# Nanobody changes at a helical surface of an addiction module antitoxin

A tyrosine, set on a helix among aliphatic and polar side chains, is the most distinctive residue of this site. The target was an addiction module antitoxin from the Microgenomates group, possibly a single domain of it, and the binder was a nanobody. All structures and outcomes were computed, and none was tested by experiment.

Target sequence: MKLNISRSAQKDLDRIENEVVLRISTKIYQLPQNPYPAGSQKLGGNKGYRIRISKYRVIYTIDKAGKLITITKVGHRKEVYR

Starting nanobody: QVQLVESGGGLVQAGGSLRLSCVVSGSISSNDLMGWYRQAPGKQRELVAAILGSGTTDYVDSVKGRFTISKDNAKKTVYLQMNSLKPEDTADYFCNLDLYRRLVGGVWGQGTQVTVSS

In silico complex, binder last:
């Protein structure tokens, strides 16, 4: 599968510390090979999927027809659902 | 223009070691993310290890404790030390430079083949 980072998610990543971004990136780069890693959770209302990295959450969608995973939001667990 | 050249691949018996090198022509910033990826026949390319320009590293679970990513800024080279090699590590290994603002895309090398025999 291909990986895409939305403009909104890129803005999210730009304001996060480099060390945290490294850990988030390492998990994101594994999604094309394993779209449903252990601990992933489907979100209601067609909002996609969530994985957790420390205090941060990554929201992504999967387009199986286009073989595309899109990272839509990255943030602290208290803020990621806004 | 940035170019990446991998070397150090080869044939090795299970339990053996290899050190891969990725020479970078061009500038690398502290915010750039470099990584080693691998692709086995018939499989998608997968991340193996990553390093920030600042030196901080991370690894996928399947290689933790066996592989070490490092860099030498003076030589503009990123290394992957692979120890305790297993047949499932057999793949083409690629170096990637992912510019800070774009986690997708970036610059790829041509790859170097690693074959681990049982």
């Amino acid at each position: 599968m291909k990986l895409n980072i939305s403009r909104s998610a890129q803005k999210d990543l730009d304001r996060i510390e480099n060390e945290v971004v490294l850990r988030i990136s390492t998990k994101i780069y594994q999604l094309p090979q394993n779209p449903y890693p252990a601990g992933s959770q489907k979100l209601g209302g067609n909002k996609g999927y969530r994985i957790r990295i420390s205090k941060y959450r990554v929201i992504y969608t999967i387009d199986k027809a286009g073989k595309l995973i899109t990272i839509t939001k990255v943030g602290h667990r208290k803020e990621v659902y806004r | 223009q940035v170019q990446l050249v991998e070397s150090g691949g080869g044939l090795v018996q299970a339990g053996g070691s290899l050190r891969l090198s990725c020479v970078v022509s061009g500038s690398i910033s502290s915010n750039d993310l470099m990584g080693w990826y691998r692709q086995a026949p018939g499989k998608q390319r997968e991340l193996v290890a990553a390093i920030l320009g600042s030196g901080t590293t991370d690894y996928v679970d399947s290689v933790k404790g066996r592989f070490t990513i490092s860099k030498d800024n003076a030589k503009k080279t990123v290394y992957l030390q692979m120890n305790s090699l297993k047949p499932e590590d057999t793949a083409d290994y690629f170096c990637n430079l992912d510019l800070y603002r774009r986690l997708v895309g970036g610059v790829w090398g041509q790859g170097t083949q690693v074959t681990v025999s049982s």

Numbering is sequential along each chain and follows no antibody scheme. Every change was made in the nanobody and compared with the running best, initially the starting design.

## Round 1: leucine 103 to isoleucine

Changing leucine 103 to isoleucine in CDR3 left predicted binding unchanged. Both residues packed against target Ile5, Leu13 and Tyr29 and made a backbone hydrogen bond to Tyr29, while isoleucine also reached Ser25. The patch apparently accepted either aliphatic shape. Leucine stayed.

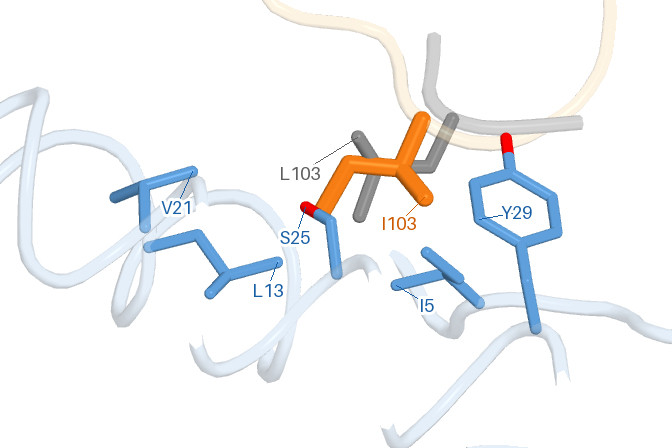
Leucine 103 to isoleucine, with the old side chain gray, the new one orange, and target residues including Ile5, Leu13 and Tyr29 blue. Each close-up shows one of several predicted models, with close polar atoms joined by dashes; the description keeps to bonds found in a majority of the models.

## Round 2: aspartate 58 to histidine

Predicted affinity fell sharply with aspartate 58 to histidine in CDR2. Aspartate had lain against target Leu22 and Thr26 and hydrogen-bonded to Thr26. The discarded variant had no reliable pose, so its contacts could not be assigned.

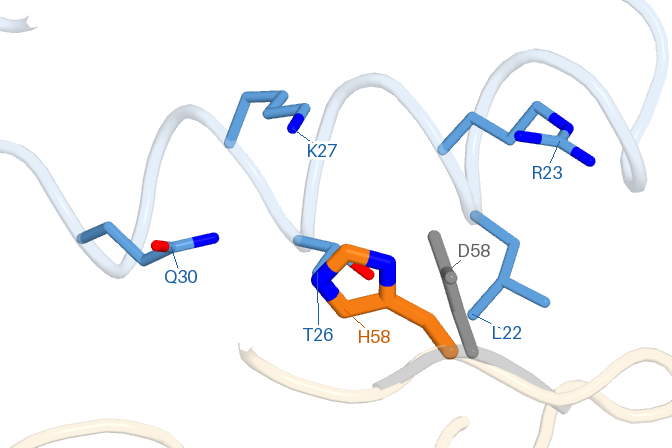
Aspartate 58 to histidine, overlaid on the earlier pose beside target Leu22, Arg23 and Thr26.

## Round 3: aspartate 58 to tryptophan

Aspartate 58 to tryptophan was strongly disfavored by the calculation, and the nanobody could not be placed with confidence. A bulky, uncharged indole was probably a poor substitute for the small carboxylate at target Thr26. Aspartate was retained.

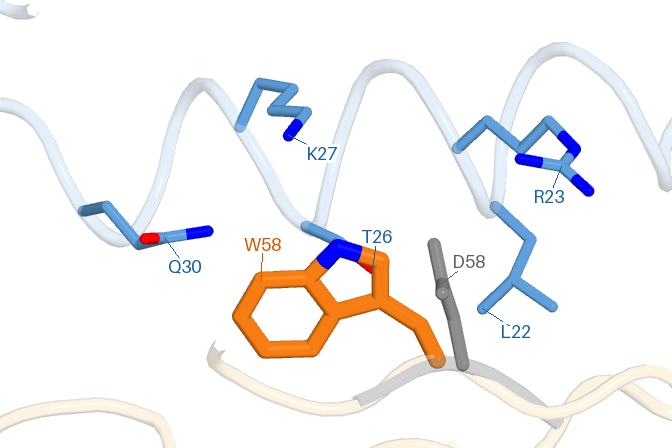
Aspartate 58 to tryptophan, superimposed on the earlier pose near target Leu22, Arg23 and Thr26.

## Round 4: aspartate 98 to glutamine

In CDR3, aspartate 98 to glutamine made no real difference to predicted binding. Aspartate had only grazed target Tyr29, whereas the longer glutamine hydrogen-bonded to it. Binder Val104 also gained a backbone bond to Tyr29, and Arg101 engaged target Asp14. These additions brought no evident advantage, and the running best stood.

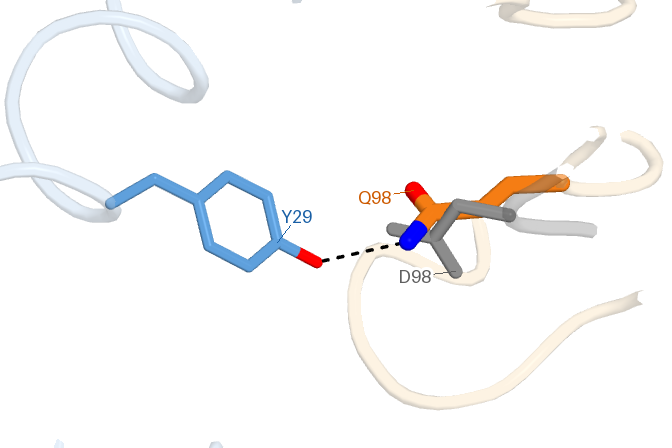
Aspartate 98 to glutamine beside target Tyr29.

## Round 5: aspartate 58 to glutamine

Aspartate 58 to glutamine greatly reduced predicted binding and was dropped. No dependable pose replaced the contacts with target Leu22 and Thr26. Since an amide can also accept hydrogen bonds, polarity alone seemed insufficient here.

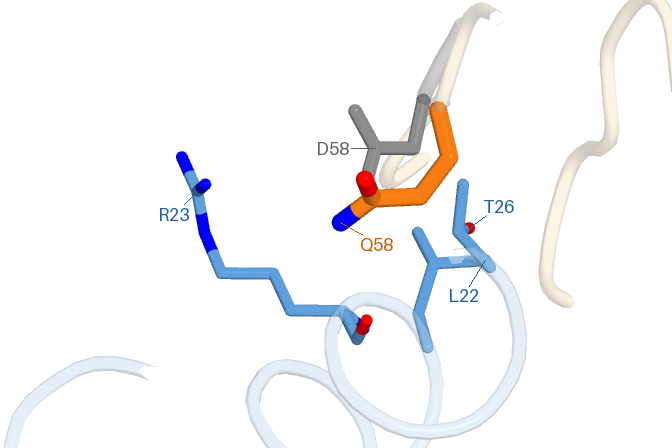
Aspartate 58 to glutamine, laid onto the earlier pose by target Leu22, Arg23 and Thr26.

## Round 6: leucine 103 to arginine

Predicted affinity held level with leucine 103 to arginine. The charged side chain left target Ile5, Leu13 and Tyr29 and merely brushed Gln10 and Asp14, while binder Gln44 lost its bond to the target Met1 backbone. Binder Tyr100 now packed against target Leu13 and Val21, perhaps compensating. Leucine was kept.

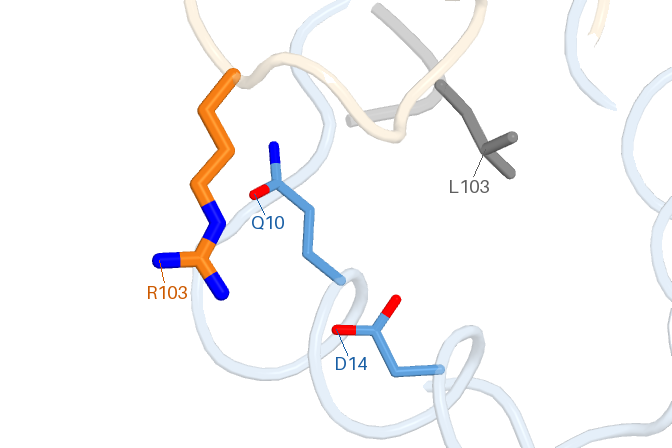
Leucine 103 to arginine near target Gln10 and Asp14, with the old binder laid onto the new pose.

## Round 7: aspartate 58 to serine

Aspartate 58 to serine was expected to hurt, though less than the larger replacements, and was not adopted. The pose, previously supported by contacts with target Leu22 and Thr26, again became uncertain. Bulk could not explain this loss, which suggested that the carboxylate itself mattered.

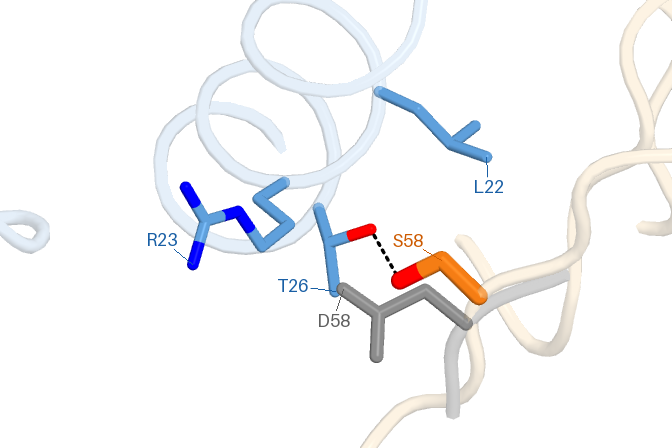
Aspartate 58 to serine near target Leu22, Arg23 and Thr26.

## Round 8: leucine 52 to histidine

The calculation heavily disfavored leucine 52 to histidine in CDR2. Leucine had rested against target Asn18 and Leu22, and the variant yielded no trustworthy pose. A flat, polar ring may have been unable to reproduce that aliphatic packing. Leucine remained.

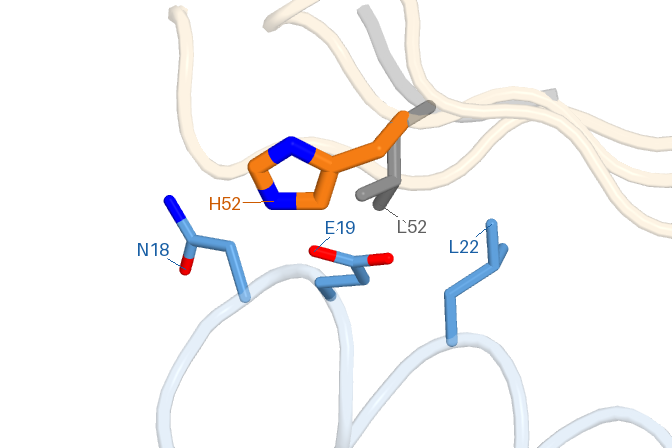
Leucine 52 to histidine beside target Asn18, Glu19 and Leu22.

## Round 9: arginine 101 to valine

With arginine 101 to valine in CDR3, predicted binding was essentially unchanged. Arginine had scarcely reached target Gln10, and valine made no steady contact, so little was lost directly. Binder Gln44 shifted its backbone partner from target Met1 to Leu3, and binder Ser54 bonded to Glu19. The change was set aside.

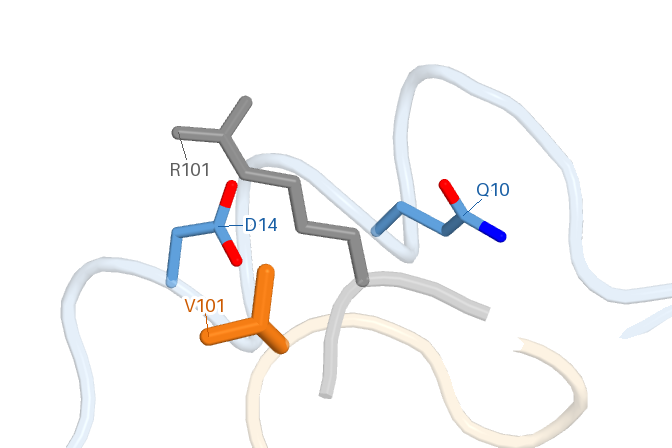
Arginine 101 to valine near target Gln10 and Asp14.

## Round 10: threonine 56 to serine

Threonine 56 to serine in CDR2 improved predicted binding and gave a new running best. Threonine had packed against target Glu19 and Leu22, whereas serine hydrogen-bonded to Glu19. Removing the methyl group may have freed the hydroxyl to face the acidic residue. Binder Arg101 also gained a bond to the target Asp14 backbone.

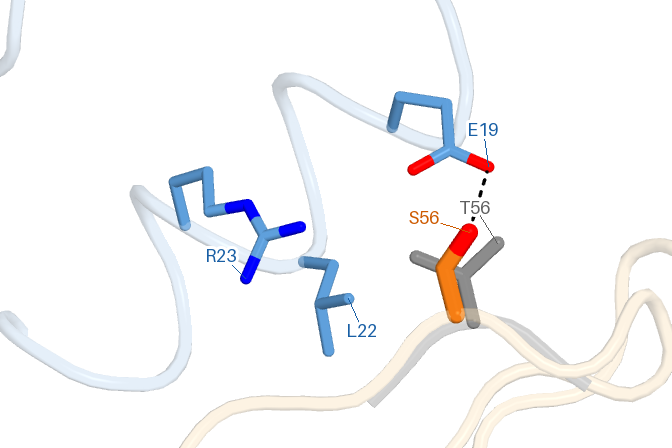
Threonine 56 to serine with target Glu19, Leu22 and Arg23.

## Round 11: tyrosine 59 to aspartate

Tyrosine 59 to aspartate in CDR2 was neutral in the calculation and was not kept. Tyrosine had only skimmed target Thr26, and aspartate had no lasting contact, consistent with a peripheral position.

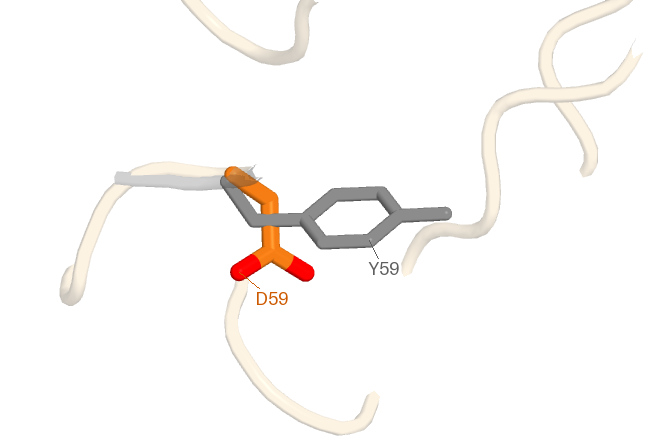
Tyrosine 59 to aspartate, with no target residue close enough to draw.

## Round 12: serine 56 to asparagine

Predicted affinity fell with serine 56 to asparagine. The hydrogen bond to target Glu19 gave way to glancing contact with Glu19 and Leu22, and binder Leu52 lost its packing against Glu19. Like threonine, asparagine may have been too large to position its donor well. Serine stayed.

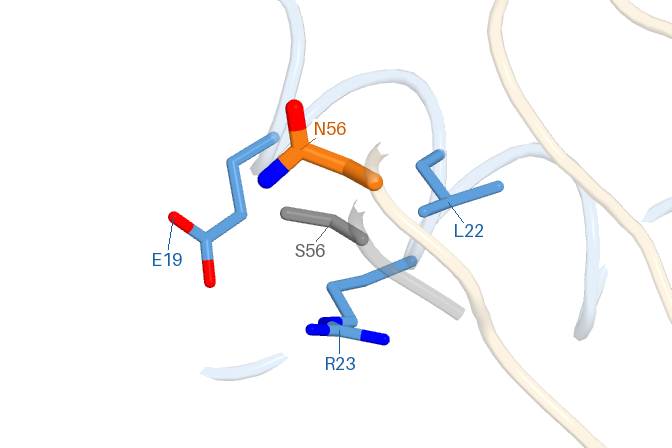
Serine 56 to asparagine with target Glu19, Leu22 and Arg23.

## Round 13: tyrosine 100 to aspartate

Tyrosine 100 to aspartate in CDR3 was favored by the calculation and joined the running best. Tyrosine had made no steady contact, and aspartate came only marginally within reach of target Gln10, so the contacts did not explain the gain.

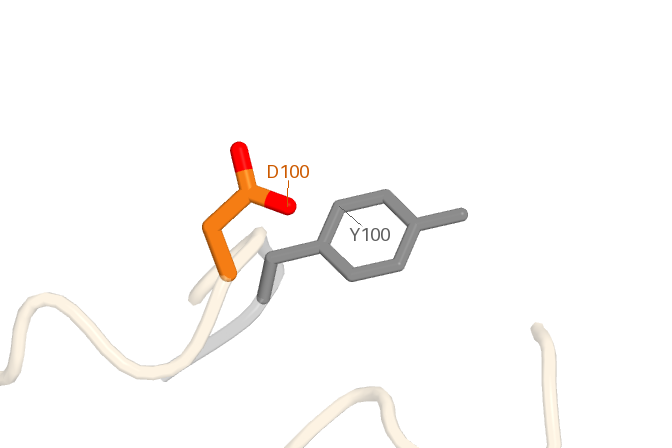
Tyrosine 100 to aspartate, with no target residue near enough to show.

## Round 14: aspartate 98 to leucine

Aspartate 98 to leucine was expected neither to help nor to hurt. Both residues just grazed target Tyr29. Binder Leu103 exchanged packing on Tyr29 for target Val21, which binder Arg101 released. Position 98 appeared tolerant of acidic, amide and aliphatic side chains, and aspartate remained.

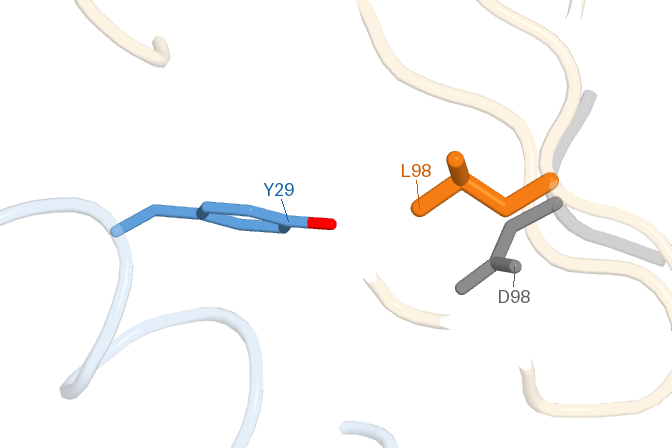
Aspartate 98 to leucine beside target Tyr29.

## Round 15: asparagine 31 to serine

Predicted binding stayed about the same after asparagine 31 to serine in CDR1. The shorter serine lost the hydrogen bond to target Asn18, while binder Arg101 gained packing against target Asp14. The bond seemed dispensable, although asparagine was retained.

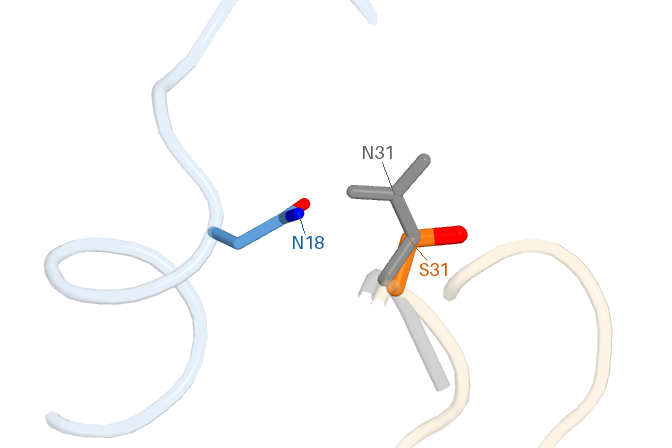
Asparagine 31 to serine beside target Asn18.

## Round 16: serine 30 to arginine

Serine 30 to arginine in CDR1 left predicted affinity unmoved and was not carried forward. Both residues made only fleeting contact with target Asn18, so the added length and charge apparently found no partner.

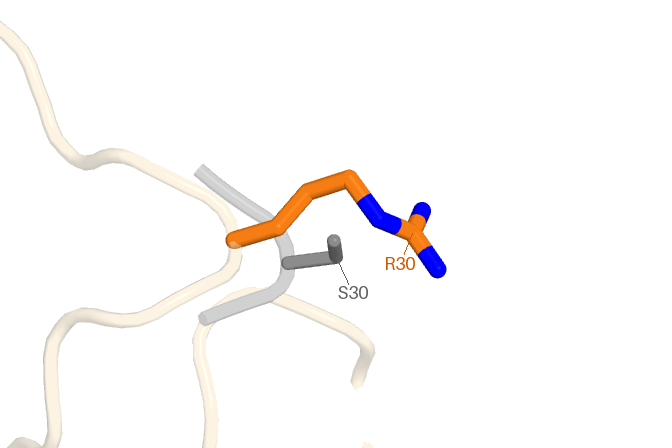
Serine 30 to arginine, with no target residue within drawing range.

## Round 17: leucine 99 to glutamate

Predicted affinity rose with leucine 99 to glutamate in CDR3, and the change was kept. Neither residue contacted the target steadily. Binder Leu103 gained packing on target Val21, but Arg101 lost hydrogen bonds to Gln10 and Asp14, and Val104 left Leu3. These shifts offered no clear explanation, although added negative charge may have suited the lysine- and arginine-rich target.

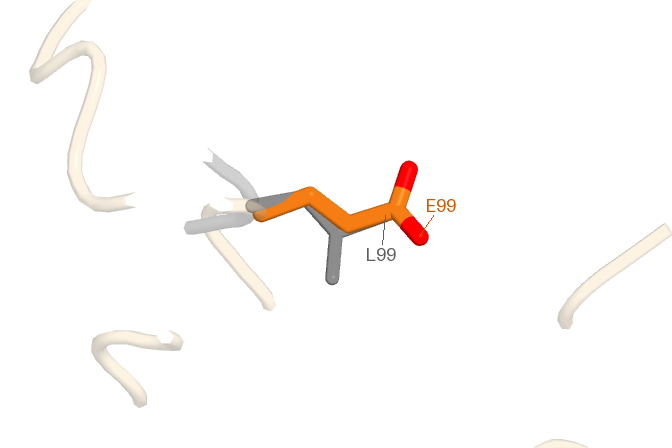
Leucine 99 to glutamate, with no target residue close enough to appear.

## The resulting design

The overall best combined threonine 56 to serine, tyrosine 100 to aspartate and leucine 99 to glutamate. Its predicted binding was greatly improved over the start, and its interface was modelled with confidence.

Final nanobody: QVQLVESGGGLVQAGGSLRLSCVVSGSISSNDLMGWYRQAPGKQRELVAAILGSGSTDYVDSVKGRFTISKDNAKKTVYLQMNSLKPEDTADYFCNLDEDRRLVGGVWGQGTQVTVSS

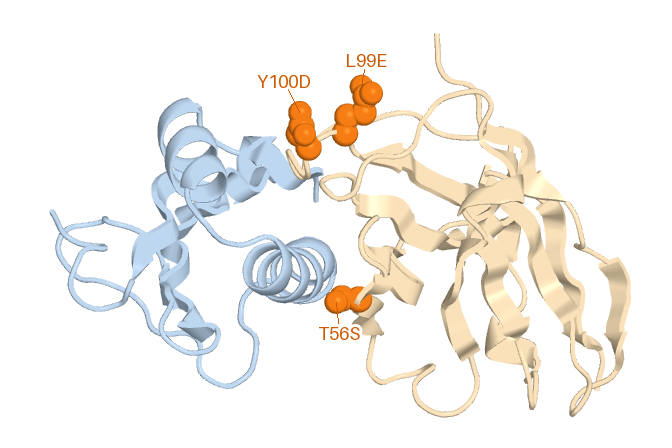
The final complex, with the target pale blue, the nanobody pale orange and the changed side chains as orange spheres.

## What the predictions favor at this site

The predictions were most demanding in CDR2. They favored aspartate at binder position 58, which in the final model hydrogen-bonded to target Thr26 and formed a salt bridge with Arg23. They also favored aliphatic Leu52 against target Asn18, Glu19 and Leu22, and a small hydroxyl at position 56 facing Glu19.

Target Tyr29 was enclosed by binder framework residues Tyr37 and Leu47, which were never varied, and by Leu103, which also covered the hydrophobic patch around target Ile5, Leu13 and Val21. Position 103 tolerated isoleucine and, with rearranged contacts, arginine. Binder Arg101 finally bonded to target Asn18 and the Leu13 and Ile16 backbones, but was replaceable when tested earlier. Acidic residues were favored at positions 99 and 100 despite little direct contact, while the changes at 30, 31, 59 and 98 were neutral.

On these predictions, a binder should avoid losing the carboxylate at 58, placing histidine at 52, or enlarging the serine at 56.